# Nanobody variants against an alphaproteobacterial thioredoxin-related protein

The nanobody covered a surface of the target, a thioredoxin-related protein from Alphaproteobacteria, that ran from a strand through a loop and along a helix. This patch had a hydrophobic centre bordered by acidic side chains. All structures and outcomes described here were predicted by a model, and none was measured in the laboratory.

Target sequence: MLRSFVLSAAMTVAFFSLAKAETVLLMAEERGCYWCARWTEEIGPIYPKTAVGKTAPLIRYNRRDETPDVLLTNSVRFTPTFILAHDGQEVGRIEGYPGEDFFWALLKSLFTDANIAIDETGKTNDS

Starting nanobody: QVQLVESGGGVVQPGRSLRLSCAASGFTSGIIFMGWYRQAPGKQRELVARIDILKGRTNYADSVKGRFTISRDNSKNTMYLQMNSLKPEDTAVYYCAALERGGTGGWEIYWGQGTQVTVSS

In silico complex, binder last:
Amino acid sequence: MLRSFVLSAAMTVAFFSLAKAETVLLMAEERGCYWCARWTEEIGPIYPKTAVGKTAPLIRYNRRDETPDVLLTNSVRFTPTFILAHDGQEVGRIEGYPGEDFFWALLKSLFTDANIAIDETGKTNDS
Amino acid sequence: QVQLVESGGGVVQPGRSLRLSCAASGFTSGIIFMGWYRQAPGKQRELVARIDILKGRTNYADSVKGRFTISRDNSKNTMYLQMNSLKPEDTAVYYCAALERGGTGGWEIYWGQGTQVTVSS
């Protein structure tokens, strides 16, 4: 009974991320990570409202836990590590948080390098 | 190690042009981006223009697109911002900035001291 419920919850999470096996941003974290907290404070509230964030919804996980169902190019060595994944495969990463002034530039560069278009039609006010 | 020195600011009338320069020294091979940011009184610092050093790709704020052009002269280690059709809302302190990937995987951010641009009639 408990085992079936856990399996259903895991499948439900996978189905929530299943808006068509597309682009997601993984954020590998760990307890007590200063730069993870800084990202969460500075970027976290606005990320889902941006065109980038709507194109690649955020999936957070603790790096000591099971990695989401994504083929990583390399192990996670830094926290936070942001991994752009497309169709279940890593297409680029940002290791460490460089502050908000450059985070967006690095992330958009990953999209461009992977030839993944950002859906600007969902953009509201992004300055 | 890396030092960024801006120049070219001043007071100009609306519709005129200015060219900002950012002289860079002490560069290592890890520079990823260079760019211009600005901060007007009472406002948050905002991106104006950025260039990807290796790929040459540029990015502009919507408010300056079509009027401002970022460029780089590798032979002089100098980045430029050509600012045409200046408007009063372009009044701000302009900062040169660079992002470098450190040898041990860290990030290094460098800022210049800023140069004032004032657009007033």

Residues are numbered sequentially along each chain, without an antibody numbering scheme. Every mutation was in the nanobody, and each round was built on and compared with the parent, the best design up to that point.

## Round 1: arginine 57 to histidine

In CDR2, Arg57 formed a salt bridge with target Asp113, hydrogen-bonded to target Ser109 and lay against target Thr112. The histidine variant was predicted to bind far worse. It could not be placed reliably, probably because the shorter, mostly neutral histidine lacked the reach and charge for this acidic edge.

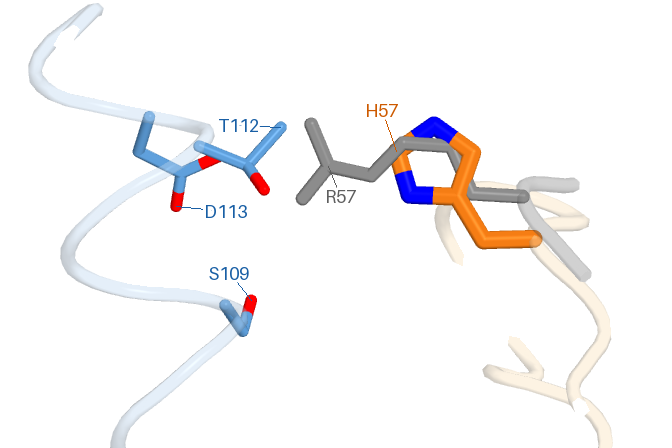
Arginine 57 to histidine, with the old side chain in gray, the new one in orange and target Ser109, Thr112 and Asp113 in blue. Throughout, dashed lines are the polar contacts of just the one model drawn; the description keeps to bonds found in a majority of the models.

## Round 2: arginine 50 to methionine, leucine 99 to tyrosine

Arg50 in CDR2 rested on target Phe102 and Ala105, and Leu99 in CDR3 on target Phe102 and Leu106. The variant scored far below the parent and had no dependable binding geometry. Lost charge or crowding by tyrosine could have been responsible.

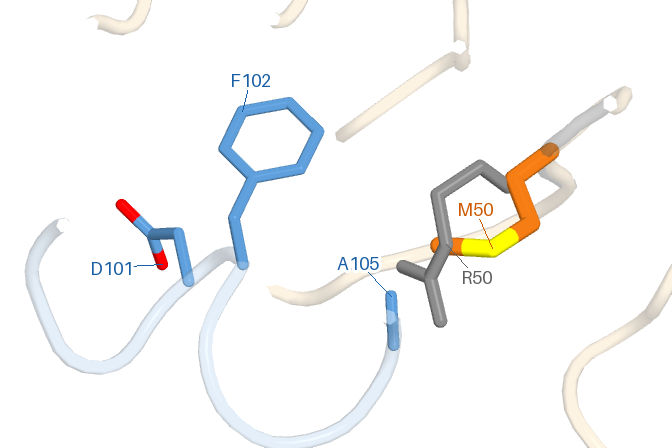
Arginine 50 to methionine, overlaid on the parent's pose near target Asp101, Phe102 and Ala105.

## Round 3: phenylalanine 33 to tryptophan, aspartate 52 to lysine

Phe33 in CDR1 covered target Phe102, Ala105 and Leu106, while Asp52 in CDR2 grazed target Ser109. This pair came out far behind in the prediction, with its placement uncertain. The larger ring may not have fitted, or lysine may have overloaded an already basic CDR2.

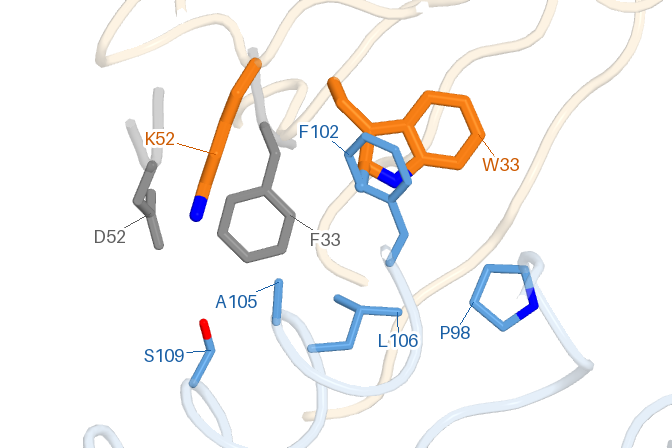
Phenylalanine 33 to tryptophan and aspartate 52 to lysine, near target Phe102, Ala105, Leu106 and Ser109.

## Round 4: arginine 50 to valine, arginine 57 to asparagine

Together these arginines spanned the target from Phe102 to Asp113. By the model, the variant was much less likely to bind. Val50 reached only target Ala105, and Asn57 made only a hydrogen bond to target Asp113. Nanobody Tyr37, Ala97 and Trp111 also lost contacts with the target loop, suggesting that the shorter side chains had unsettled the wider interface.

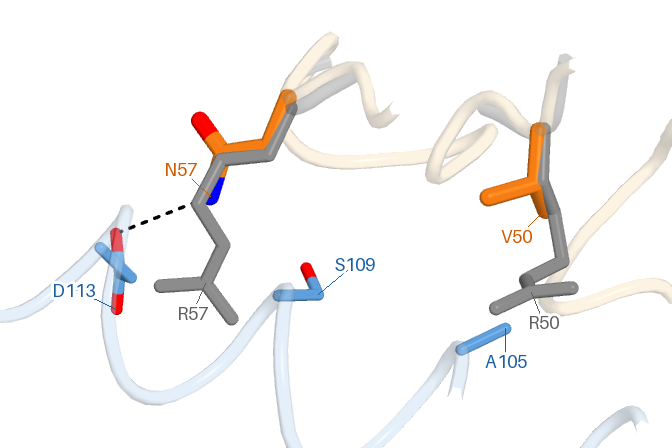
Arginine 50 to valine and arginine 57 to asparagine, with the parent overlaid on the new pose near target Ala105, Ser109 and Asp113.

## Round 5: arginine 57 to glycine, arginine 101 to asparagine

Arg57 paired with target Asp113, while Arg101 in CDR3 engaged both the side chain and backbone of target Glu95. Predicted binding was far worse, and no reliable complex emerged. Judging from round 1, losing Arg57 may have been enough.

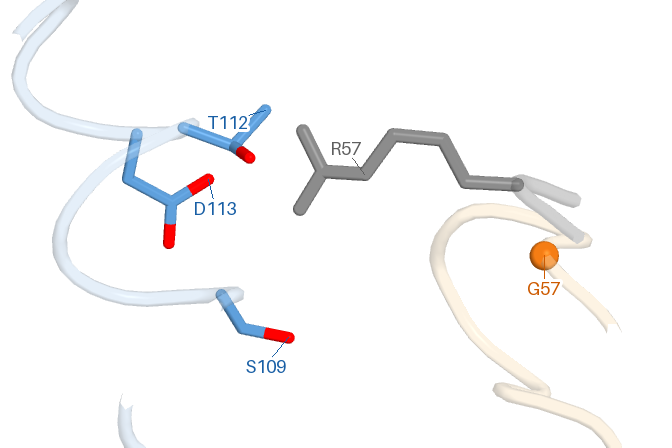
Arginine 57 to glycine, beside target Ser109, Thr112 and Asp113.

## Round 6: arginine 50 to lysine

Arg50 lay across target Phe102 and Ala105. With lysine, the design scored far below the parent and could not be positioned with confidence. Since the charge was kept, arginine's length or flat guanidinium group probably mattered for packing.

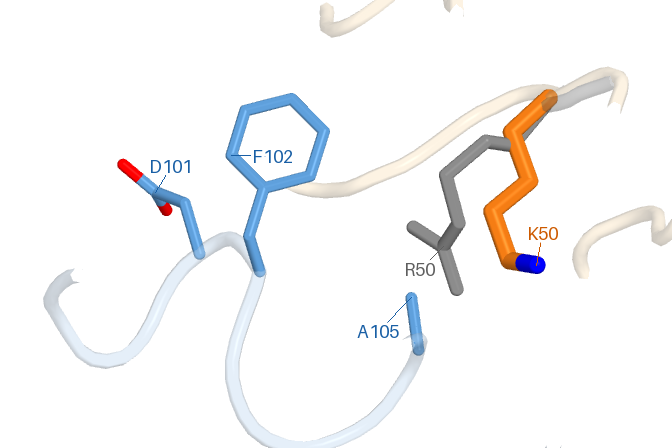
Arginine 50 to lysine, overlaid on the parent's pose near target Asp101, Phe102 and Ala105.

## Round 7: leucine 54 to arginine, glycine 106 to asparagine

Neither Leu54 in CDR2 nor Gly106 in CDR3 touched the target consistently. The variant scored about level with the starting design, which remained the parent. The new side chains also made no lasting contact, which may explain the tolerance, although nanobody Leu47 now met target Asp126.

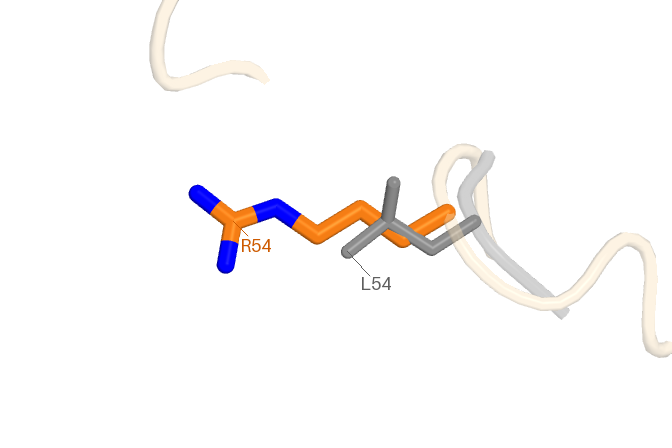
Leucine 54 to arginine, with no target residue near enough to draw.

## Round 8: glycine 102 to leucine

Gly102 in CDR3 had no regular partner on the target. The variant was predicted to bind better and became the parent. Leu102 found no partner either, and nanobody Trp107 lost its hydrogen bond to the backbone of target Gly96, so the contacts did not explain the gain.

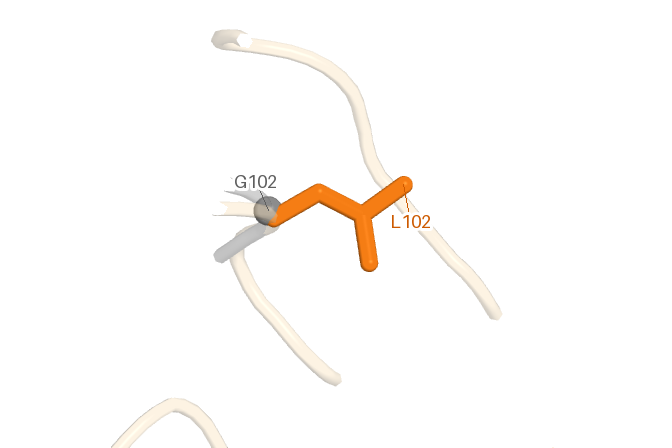
Glycine 102 to leucine, with no target residue close enough to show.

## Round 9: phenylalanine 33 to glycine, leucine 99 to lysine

Phe33 and Leu99 both pressed against target Phe102 and Leu106. Replacing them put the design far behind in the prediction, without a trustworthy pose. Removing a ring and introducing a charge presumably left the hydrophobic centre poorly matched.

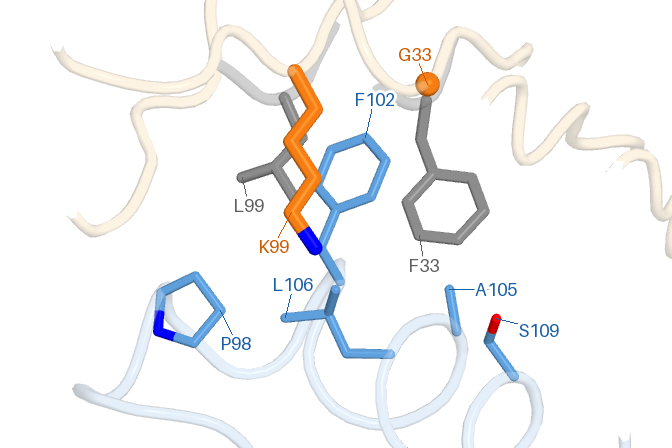
Phenylalanine 33 to glycine and leucine 99 to lysine, overlaid on the parent's pose near target Phe102, Ala105 and Leu106.

## Round 10: aspartate 52 to glutamate, isoleucine 109 to threonine

Asp52 lightly touched target Ser109, and Ile109 in CDR3 sat against target Phe102. The variant scored above the parent, and both mutations were carried forward. Glu52 and Thr109 kept essentially the same contacts. Longer reach or a smaller, more polar side chain may have helped, but neither mutation was tested alone.

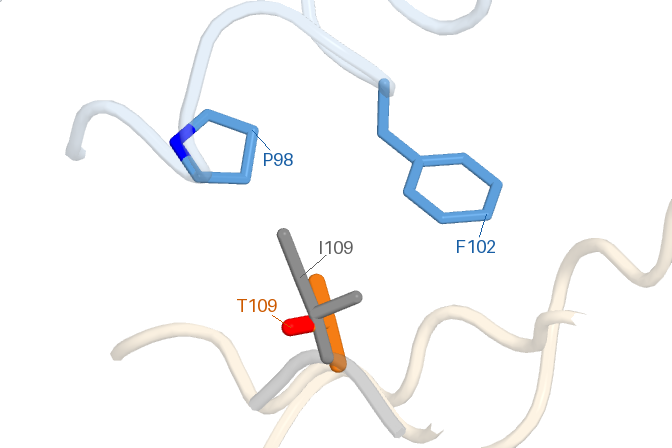
Isoleucine 109 to threonine, beside target Pro98 and Phe102.

## Round 11: arginine 50 to glycine, leucine 99 to isoleucine

In this parent, Arg50 contacted target Ala105, and Leu99 contacted target Phe102 and Leu106. The model rated the variant far less likely to bind and left its orientation unresolved. This was consistent with a need for Arg50, though isoleucine's different branching may have contributed.

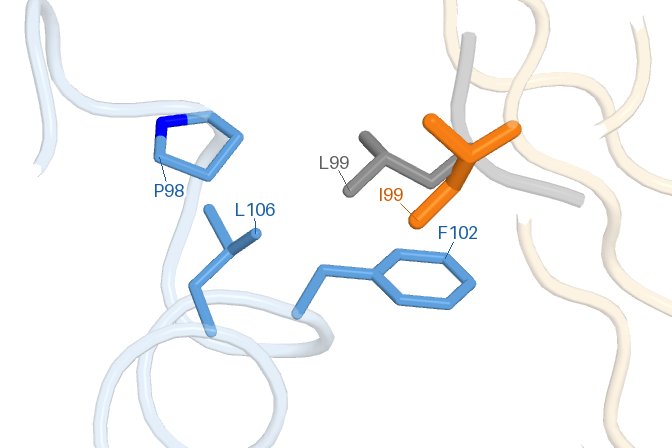
Leucine 99 to isoleucine, overlaid on the parent's pose near target Pro98, Phe102 and Leu106.

## Round 12: arginine 101 to lysine

Arg101 held target Glu95 through a salt bridge and a hydrogen bond to its backbone. The prediction was essentially unchanged, and the parent was retained. Lys101 only brushed target Glu95, while nanobody Asp62 gained a salt bridge with target Lys123. Either the original pairing was dispensable or the new one compensated, as far as the contacts suggested.

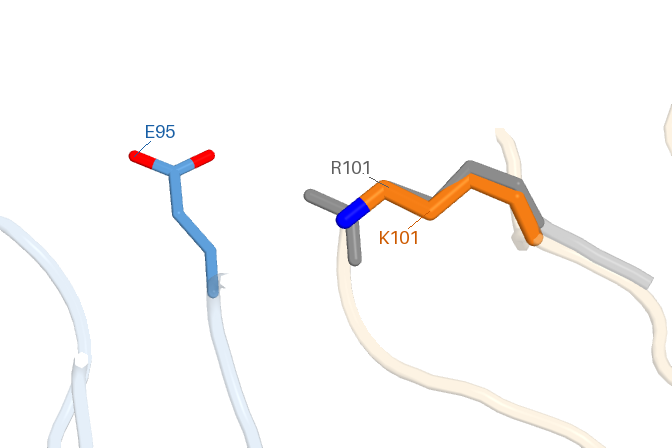
Arginine 101 to lysine, beside target Glu95.

## Round 13: threonine 104 to glycine, glycine 106 to asparagine

Both CDR3 residues lacked persistent target contacts. This variant came out ahead in the prediction and replaced the parent. Gly104 skimmed target Phe78, while Asn106 stayed unengaged. Elsewhere in the nanobody, Trp107 gained packing against target Tyr97, Tyr37 lost packing against target Asp101, and Arg101 released target Glu95. Relocating a flexible glycine may have let CDR3 settle differently, though neither mutation could be credited alone.

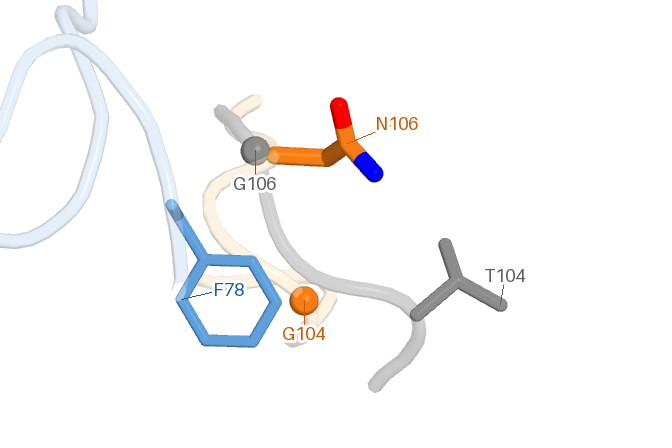
Threonine 104 to glycine and glycine 106 to asparagine, with the parent overlaid on the new pose near target Phe78.

## Round 14: leucine 99 to tyrosine, glycine 105 to leucine

Leu99 lay on target Phe102 and Leu106, and Gly105 in CDR3 made glancing contact with target Phe78 and Glu95 through Tyr97. The variant was predicted to bind much worse, and no convincing pose was found. Added bulk at either position may have obstructed a close approach.

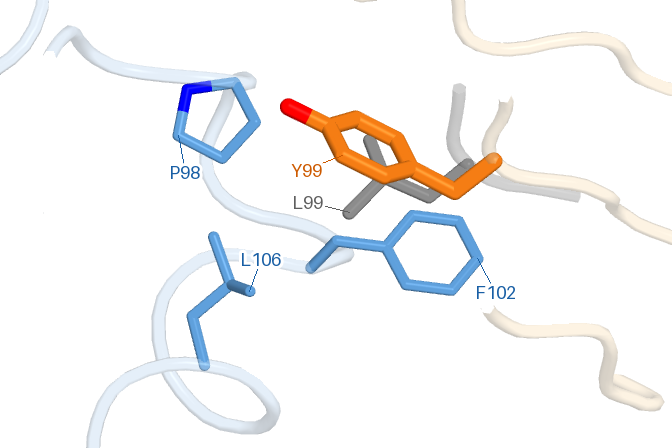
Leucine 99 to tyrosine, overlaid on the parent's pose near target Pro98, Phe102 and Leu106.

## Round 15: alanine 97 to tyrosine, threonine 109 to phenylalanine

These small CDR3 residues both abutted target Phe102. The aromatic pair scored far below the parent. Both rings still touched that residue, but nanobody Arg45 lost its salt bridge with target Asp101, and nanobody Leu99 lost contact with target Leu106. Nanobody Tyr37 shifted its hydrogen bond from the backbone to the side chain of target Asp101. The rings probably wedged neighbouring contacts apart.

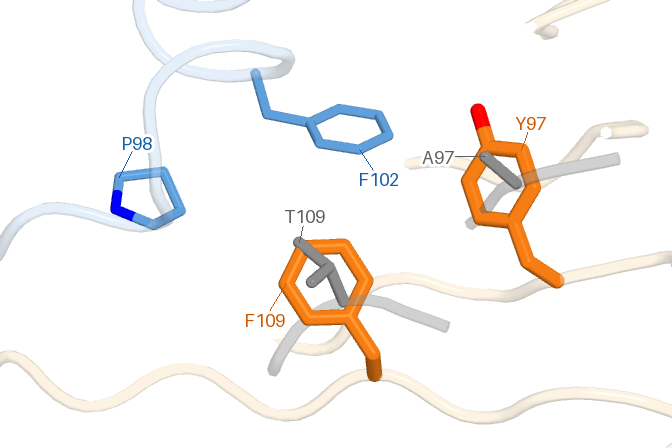
Alanine 97 to tyrosine and threonine 109 to phenylalanine, beside target Pro98 and Phe102.

## The final design and the target's preferences

The best design came from round 13 and was predicted to bind far better than the start, with a confidently modelled interface. It combined aspartate 52 to glutamate, glycine 102 to leucine, threonine 104 to glycine, glycine 106 to asparagine and isoleucine 109 to threonine.

Final nanobody: QVQLVESGGGVVQPGRSLRLSCAASGFTSGIIFMGWYRQAPGKQRELVARIEILKGRTNYADSVKGRFTISRDNSKNTMYLQMNSLKPEDTAVYYCAALERLGGGNWETYWGQGTQVTVSS

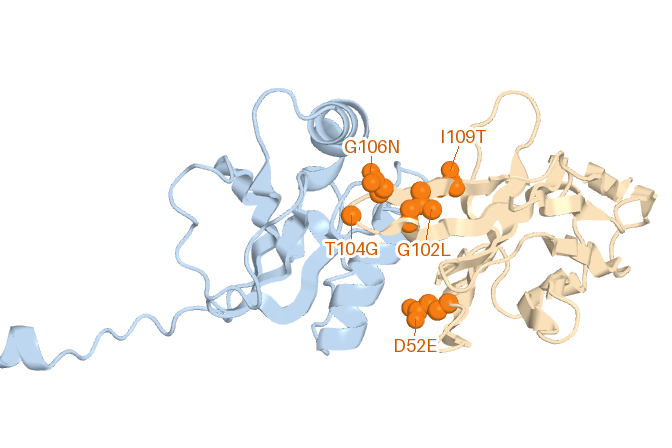
The final complex, with the target in pale blue, the nanobody in pale orange and side chains that differ from the start as orange spheres.

The predictions favored a snug cover over target Phe102, Ala105 and Leu106. The nanobody supplied it with aromatic Phe33, aliphatic Leu99, long Arg50 and small side chains at 97 and 109, while its Trp107 extended the packing to target Gly96 through Pro98.

At the rim, they favored complementary polar groups. Nanobody Lys55 and Arg57 paired with target Asp113, Glu52 and Arg57 hydrogen-bonded to target Ser109, and framework Tyr37, Arg45 and Trp111 surrounded target Asp101. A salt bridge to target Glu95 appeared optional, and the loosely engaged CDR3 positions 102, 104 and 106 offered room for variation.

By the model, the clearest change to avoid was replacing nanobody Arg50, even with lysine, or Arg57. Paired mutations also argued, less directly, against adding bulk or charge to the hydrophobic centre of the interface or stripping away its packing.